# Nanobody substitutions at a helical site on a bacterial YlbF family regulator

A tyrosine on one helix of the target, a bacterial YlbF family regulator, meets two loops of the starting nanobody at once, offering an aromatic ring for nonpolar contact and a hydroxyl for hydrogen bonding. All structures and binding changes described here come from computation, and none is measured in the laboratory.

Target sequence, possibly one domain of the protein: MSIREKKEELLNAIKVSKEYMAFEDAKRDLSSYPDQGSFLDEYKQLLLESQLEQLLGGGSNSNLQEKMEVMYEELSKHEVINRYLIAEYQLKNVLTNIYKDLNHIVEYSESDNRFFFS

Starting nanobody: EVQLLESGGGLVQPGGSLRLSCAASGRTDNVLAMGWFRQAPGKGREFVATIDLPLGMTYYGDSVKGRFTISRDNSKNTAYLQMNSLRAEDTAVYYCAASPNPFRLRRGETGYAYWGQGTQVTVSS

Computed backbone of the complex, before any changes:
Amino acid sequence: MSIREKKEELLNAIKVSKEYMAFEDAKRDLSSYPDQGSFLDEYKQLLLESQLEQLLGGGSNSNLQEKMEVMYEELSKHEVINRYLIAEYQLKNVLTNIYKDLNHIVEYSESDNRFFFS
Amino acid sequence: EVQLLESGGGLVQPGGSLRLSCAASGRTDNVLAMGWFRQAPGKGREFVATIDLPLGMTYYGDSVKGRFTISRDNSKNTAYLQMNSLRAEDTAVYYCAASPNPFRLRRGETGYAYWGQGTQVTVSS
Repeated sequence: MSIREKKEELLNAIKVSKEYMAFEDAKRDLSSYPDQGSFLDEYKQLLLESQLEQLLGGGSNSNLQEKMEVMYEELSKHEVINRYLIAEYQLKNVLTNIYKDLNHIVEYSESDNRFFFS
Repeated sequence: EVQLLESGGGLVQPGGSLRLSCAASGRTDNVLAMGWFRQAPGKGREFVATIDLPLGMTYYGDSVKGRFTISRDNSKNTAYLQMNSLRAEDTAVYYCAASPNPFRLRRGETGYAYWGQGTQVTVSS
């Protein structure tokens, strides 16, 4: 059976998985609450900014950390956000495991510290 | 259904470091937050640290903030507690805990459904 046929079988299996269906349902439900969706987007943007500041050698911003903790507690009050985050995380784990296995098909020396799919 | 196995405890001098590990097995899809608690002799169980797995948010007890770091390796279903600048008062049995709900930044043990057996950490000169 060809790579094309096995790829199509894998894609179809993903599309009927509980993880995919839960994420599609959660995504649809979140789209019905645009204020909650925007709030989550704002939080994710701040999280990215915080991670970037740490990567660039900037010191920890204690005001940003406090703001993010308050926003995180507020996020937890919204069932639609909770279901979205859980479903997103679980689908990402499925996809990440597949990407990891694909990456390992291409052998690199352990000392090379390189990725084929980066 | 979820089994938690702690490791990495031991005897260390004040000012030293240890790294604890907690490996989750079984129904690991039910693990969406992981945390560490500790119990010193004759005392109640004290919150140490937690990590929410979907977003990676961390939270620390006041007595360990700045000295301890919680982290995770999702590919191994394992959480770690890096303990630096250890003090005699850090001596305790350290317990790993896990929750099927991701927003477990609360400091109370009632938010965690699964518990490990504990690992002893002793800080002594």

Residues are numbered sequentially along each chain, not by an antibody scheme. The tyrosine is target Tyr72, touched by Asp52, Leu55 and Met57 of the binder's CDR2 and by Phe103 and Leu105 of its CDR3. On another helical stretch, target Leu85, Ile86 and Tyr89 form a largely nonpolar surface that all three CDRs reach. Each step modifies the running best, initially the starting nanobody, and is compared with it. All substitutions are in the binder.

## Step 1: Phe103Val/Leu105Phe

The Phe103Val/Leu105Phe variant is predicted to be a worse binder than the running best. In CDR3, Phe103 spans target Tyr72, Leu75, Ser76, Asn82 and Leu85, whereas valine holds no steady contact. Leu105 lies against Tyr72, but its replacement only grazes target Glu73. Both positions lose contact, so the cost cannot be assigned to either, and the pair is dropped.

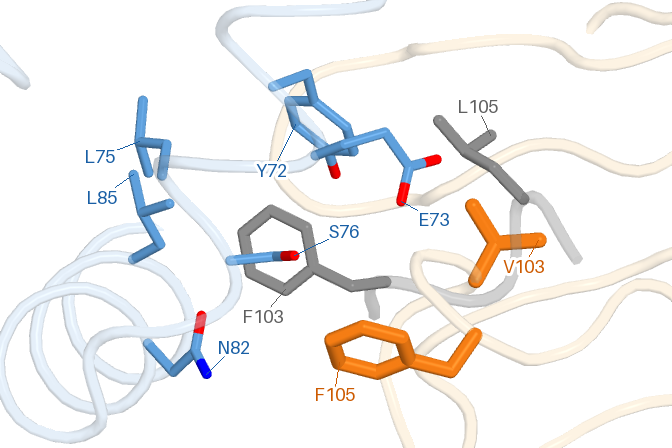
Phe103Val/Leu105Phe near target Tyr72, Glu73, Asn82 and Leu85, with old side chains in gray, new ones in orange and target residues in blue. These views use one predicted model apiece and draw its polar contacts as dashes; the description keeps to bonds found in a majority of the models.

## Step 2: Asp52Lys/Phe103Ala

Predicted binding falls after Asp52Lys/Phe103Ala. In CDR2, Asp52 touches target Tyr72 and hydrogen-bonds to it, while lysine merely brushes target Glu69 despite their opposite charges. Ala103 retains only Tyr72 among the phenylalanine's partners. The pose shifts, bringing CDR2 against target Leu47 and costing CDR1 its contacts with Ile86, Tyr89 and Gln90. Neither substitution is kept.

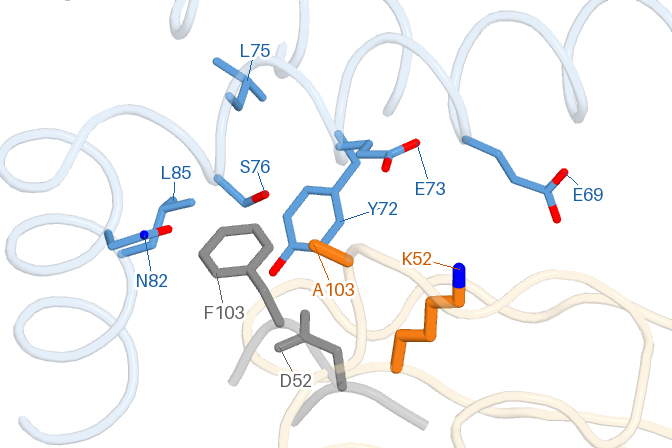
Asp52Lys/Phe103Ala with target Glu69, Tyr72, Asn82 and Leu85.

## Step 3: Asp52Trp/Leu105Val

Asp52Trp/Leu105Val is roughly binding-neutral in the model. Trp52 rests against target Tyr72 without the aspartate's hydrogen bond, and the shorter Val105 has no steady partner. Contacts appear elsewhere, including a salt bridge from binder Arg107 to target Glu69 and one between binder Phe103 and target Ile86. These may offset the losses around Tyr72. The running best is unchanged.

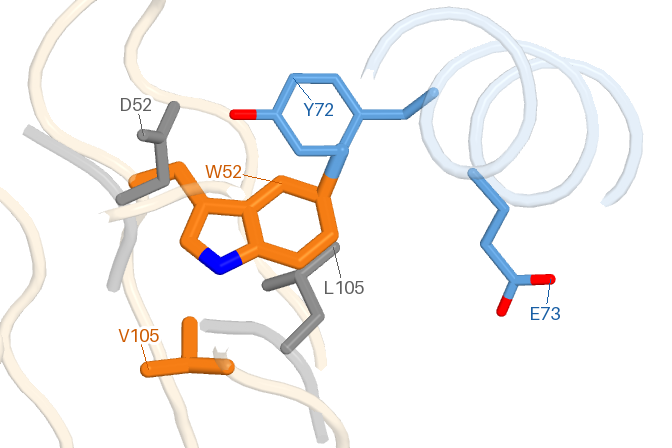
Asp52Trp/Leu105Val beside target Tyr72 and Glu73.

## Step 4: Leu53Ile

The Leu53Ile variant is expected to bind less well than the running best. Both isomers at this CDR2 position lie against target Tyr89, and binder Leu55 even gains a contact with target Lys44. The contacts do not explain the decline. Leucine stays.

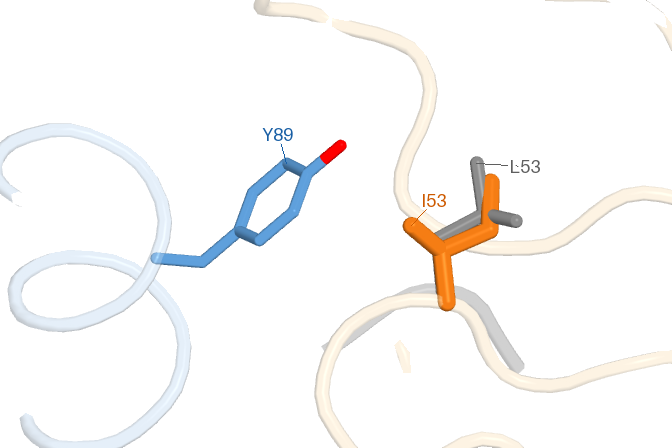
Leu53Ile beside target Tyr89.

## Step 5: Arg104Ile

Modelled binding improves after Arg104Ile. The CDR3 arginine has no steady partner, and isoleucine makes only a glancing contact with target Tyr72, while binder Leu55 picks up target Lys44. That last contact also appears in step 4, so it is a poor explanation. A β-branched residue in place of a long, flexible, charged one may steady the loop next to Phe103, although the contacts do not establish this. Ile104 is carried forward.

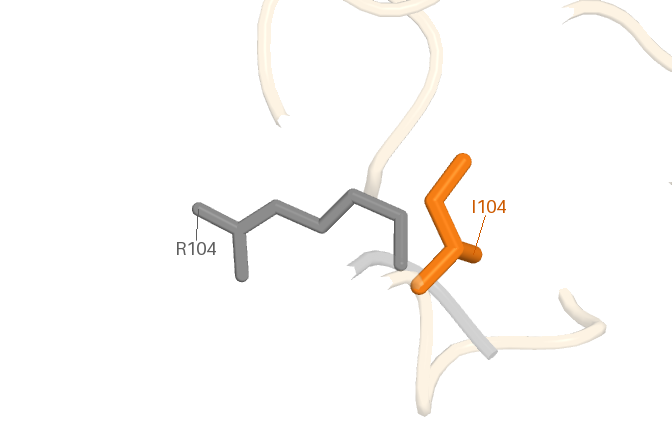
Arg104Ile, with no target residue close enough to be drawn.

## Step 6: Leu53Met/Phe103Ile

Leu53Met/Phe103Ile is a large predicted loss for binding. Met53 preserves the contact with target Tyr89. Ile103, however, reaches only the polar target residues Ser76 and Asn82, giving up Tyr72, Leu75 and Leu85, and binder Pro54 also parts from Leu85. The missing nonpolar contact is a plausible cause, though a contribution from methionine cannot be excluded. Both substitutions are discarded.

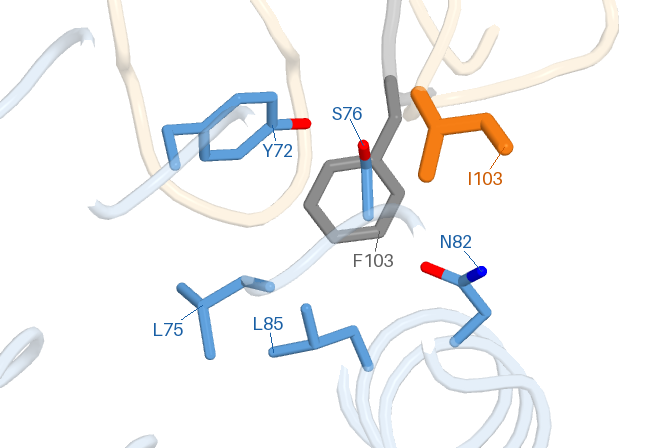
Phe103Ile with target Tyr72, Leu75, Ser76, Asn82 and Leu85.

## Step 7: Thr58Ser

The Thr58Ser variant is computed to be about as good a binder as the running best. Either side chain at this CDR2 position makes only marginal contact with target Gln65, so removing a methyl group probably matters little. Threonine is retained.

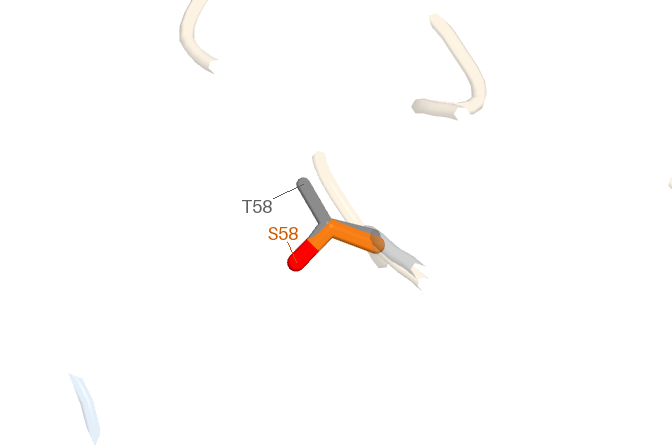
Thr58Ser, for which no target residue lies near enough to be shown.

## Step 8: Leu55Ser

Predicted binding rises after Leu55Ser. The CDR2 leucine touches target Tyr43, Lys44, Tyr72 and Leu85. Serine keeps the Tyr72 contact and forms a backbone hydrogen bond with Tyr43. Nearby, binder Thr58 gains a backbone hydrogen bond with target Gln65, and Pro54 reaches target Ile86. CDR1 releases target Gln90 and Ile86, and Phe103 leaves target Leu75. The smaller side chain seems to let CDR2 settle where its backbone can bond, outweighing the lost contacts. Ser55 joins Ile104 in the running best.

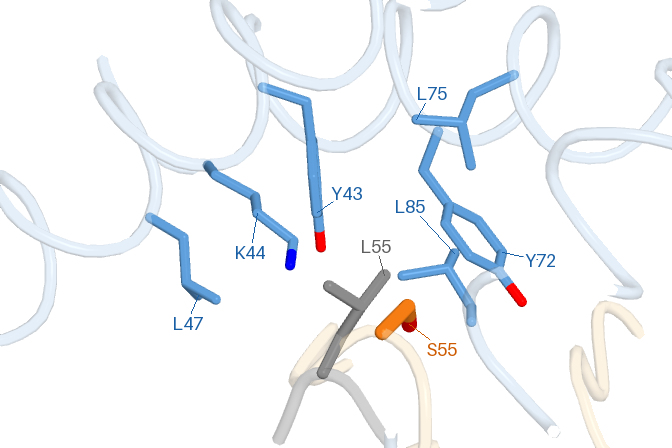
Leu55Ser among target Tyr43, Lys44, Tyr72 and Leu85.

## Step 9: Pro102Trp

Pro102Trp is a loss for modelled binding. The CDR3 proline touches only target Ile86, whereas tryptophan also covers Asn82 and Leu85, so the broader contact does not account for the result. Proline may help shape the loop, or the indole may crowd a surface that Phe103 already uses. Pro102 remains.

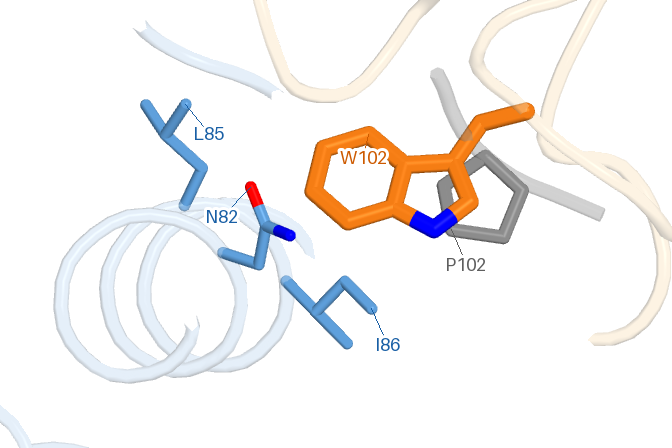
Pro102Trp against target Asn82, Leu85 and Ile86.

## Step 10: Ser55Leu/Met57Asn

The Ser55Leu/Met57Asn variant is a weaker predicted binder than the running best. Leu55 recovers its earlier contacts, as does CDR1, but the backbone hydrogen bonds from binder positions 55 and 58 disappear. Met57 lies along target Tyr43, Met68, Glu69 and Tyr72, with a backbone hydrogen bond to Tyr43. The shorter, polar asparagine hydrogen-bonds to Tyr43 but otherwise touches only Tyr72. Since the pair reverses step 8, the effect of asparagine alone is unresolved. Neither change is adopted.

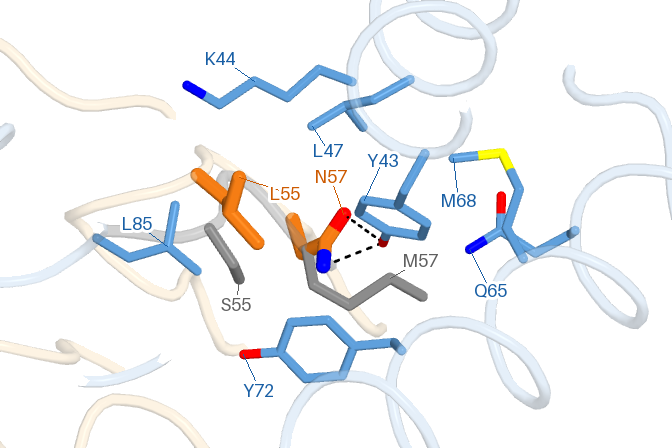
Ser55Leu/Met57Asn with target Tyr43, Gln65, Met68, Tyr72 and Leu85.

## Step 11: Ser55Val

Computed binding declines after Ser55Val. Valine touches target Tyr43, Tyr72 and Leu85 but lacks the backbone hydrogen bond to Tyr43, and target Ile86 trades binder Pro54 for Leu32. The resemblance to leucine suggests that a branched nonpolar side chain here keeps CDR2 from its more favorable seating. Serine stays.

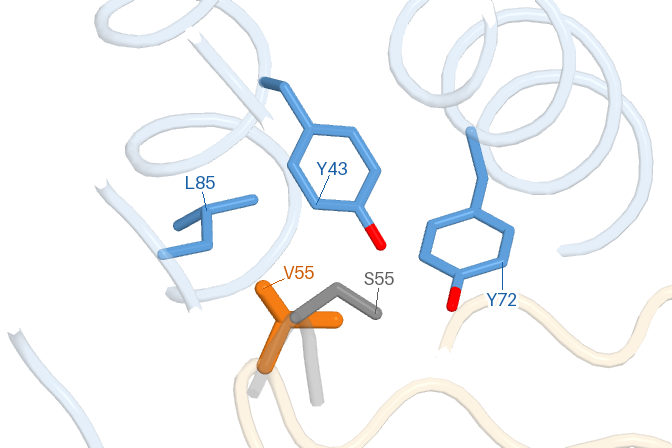
Ser55Val with target Tyr43, Tyr72 and Leu85.

## Step 12: Phe103Tyr

Phe103Tyr is a predicted loss for binding. In the running best, Phe103 touches target Tyr72, Asn82 and Ile86. Tyrosine adds a hydrogen bond to Asn82 and a contact with Ser76, but leaves Ile86. The hydroxyl may draw the ring toward polar partners at the expense of nonpolar burial. Phenylalanine is kept.

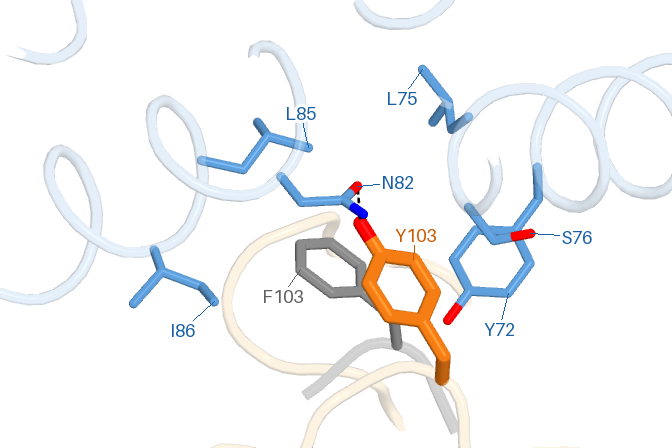
Phe103Tyr among target Tyr72, Ser76, Asn82 and Ile86.

## Step 13: Met57Leu

The Met57Leu variant is modelled as a poorer binder than the running best. Leucine keeps target Met68 and Tyr72 but loses Glu69 and Tyr43, including the backbone hydrogen bond to the latter. Backbone hydrogen bonds gained from binder Asp29 to target Gln90 and from Phe103 to Tyr72 apparently do not compensate. Methionine's longer, unbranched chain probably spans this surface better than leucine or asparagine, and it stays.

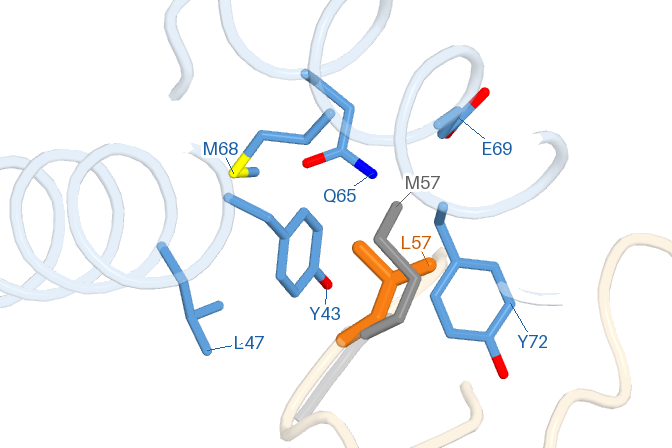
Met57Leu with target Tyr43, Met68, Glu69 and Tyr72.

## Step 14: Leu53Ile/Tyr59Val

Predicted binding increases after Leu53Ile/Tyr59Val. Ile53 maintains the contact with target Tyr89. In CDR2, Tyr59 leans on target Glu69 and Tyr72, whereas valine only skims Gln65 and Glu69. Binder Phe103 and Ile104 both gain backbone hydrogen bonds with Tyr72, while the Phe103 side chain leaves that residue and Pro54 leaves Tyr89. Removing the bulky ring may give Tyr72 room to engage the CDR3 backbone. Leu53Ile alone is unfavorable in step 4, which points toward Val59, but the background differs and Tyr59Val is never tested alone. Both are carried forward.

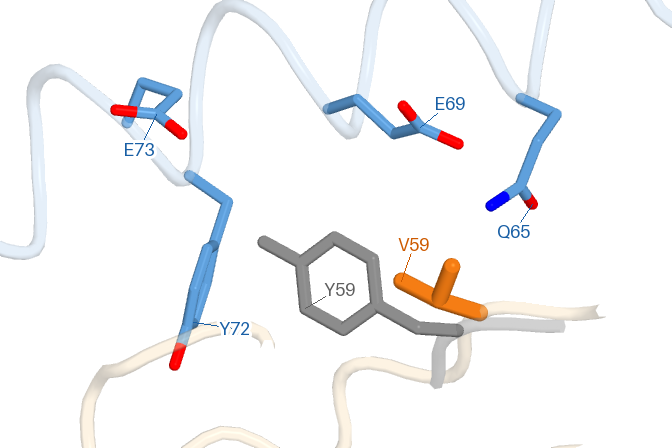
Tyr59Val near target Gln65, Glu69, Tyr72 and Glu73.

## Step 15: Phe103His

Phe103His is a large loss for computed binding. Phe103 now lies against target Asn82, Leu85 and Ile86. Histidine touches only Asn82, to which it hydrogen-bonds, and both CDR3 backbone hydrogen bonds with Tyr72 vanish. As with tyrosine, a bond to Asn82 appears to be a poor exchange for nonpolar contact. The substitution is rejected.

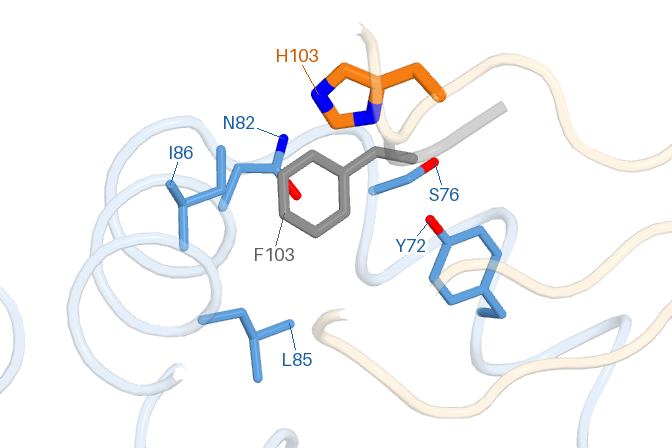
Phe103His with target Tyr72, Asn82, Leu85 and Ile86.

## The resulting design

The best design overall comes from step 14 and carries Leu53Ile/Leu55Ser/Tyr59Val/Arg104Ile. It is predicted to bind far better than the starting nanobody, and its interface is modelled with confidence.

Final nanobody: EVQLLESGGGLVQPGGSLRLSCAASGRTDNVLAMGWFRQAPGKGREFVATIDIPSGMTVYGDSVKGRFTISRDNSKNTAYLQMNSLRAEDTAVYYCAASPNPFILRRGETGYAYWGQGTQVTVSS

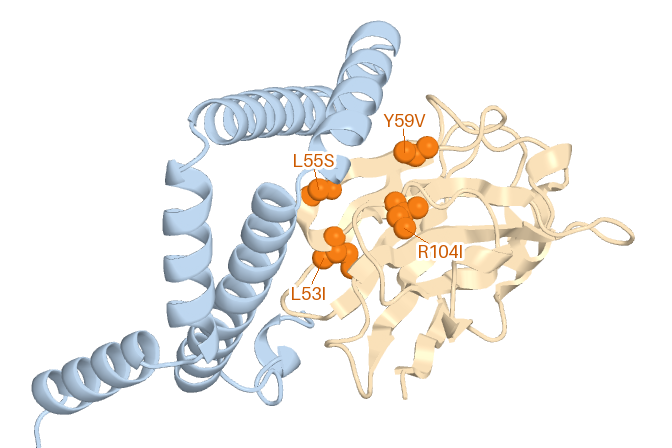
The whole final complex, with the target in pale blue, the binder in pale orange and side chains that differ from the start as orange spheres.

## What the predictions favor at this site

The predictions favor a binder that surrounds target Tyr72, with hydrogen bonds from Asp52 and the backbone of positions 103 and 104, and side-chain contact from Ser55, Met57 and Leu105. Target Leu85 and Ile86 suit nonpolar rings, supplied by binder Pro54 and Phe103. Target Tyr89 is held by Leu32, Ile53 and the binder's framework residues Arg72 and Asn74, while binder Arg107 pairs with target Glu69.

The clearest preference is for phenylalanine at binder position 103, since every variant with a smaller or more polar residue there fares worse. Position 55 favors small, polar serine over leucine or valine, position 57 favors long, flexible methionine, and position 104 favors isoleucine over arginine. Valine at 59 is supported only alongside Ile53, and position 58 accepts serine or threonine.

The changes to avoid are tryptophan in place of Pro102, branched nonpolar side chains at 55 or 57, and polar rings at 103. More side-chain contact is not reliably better in these models, which instead tend to reward loops seated so that their backbones can bond with target Tyr43, Gln65 and Tyr72.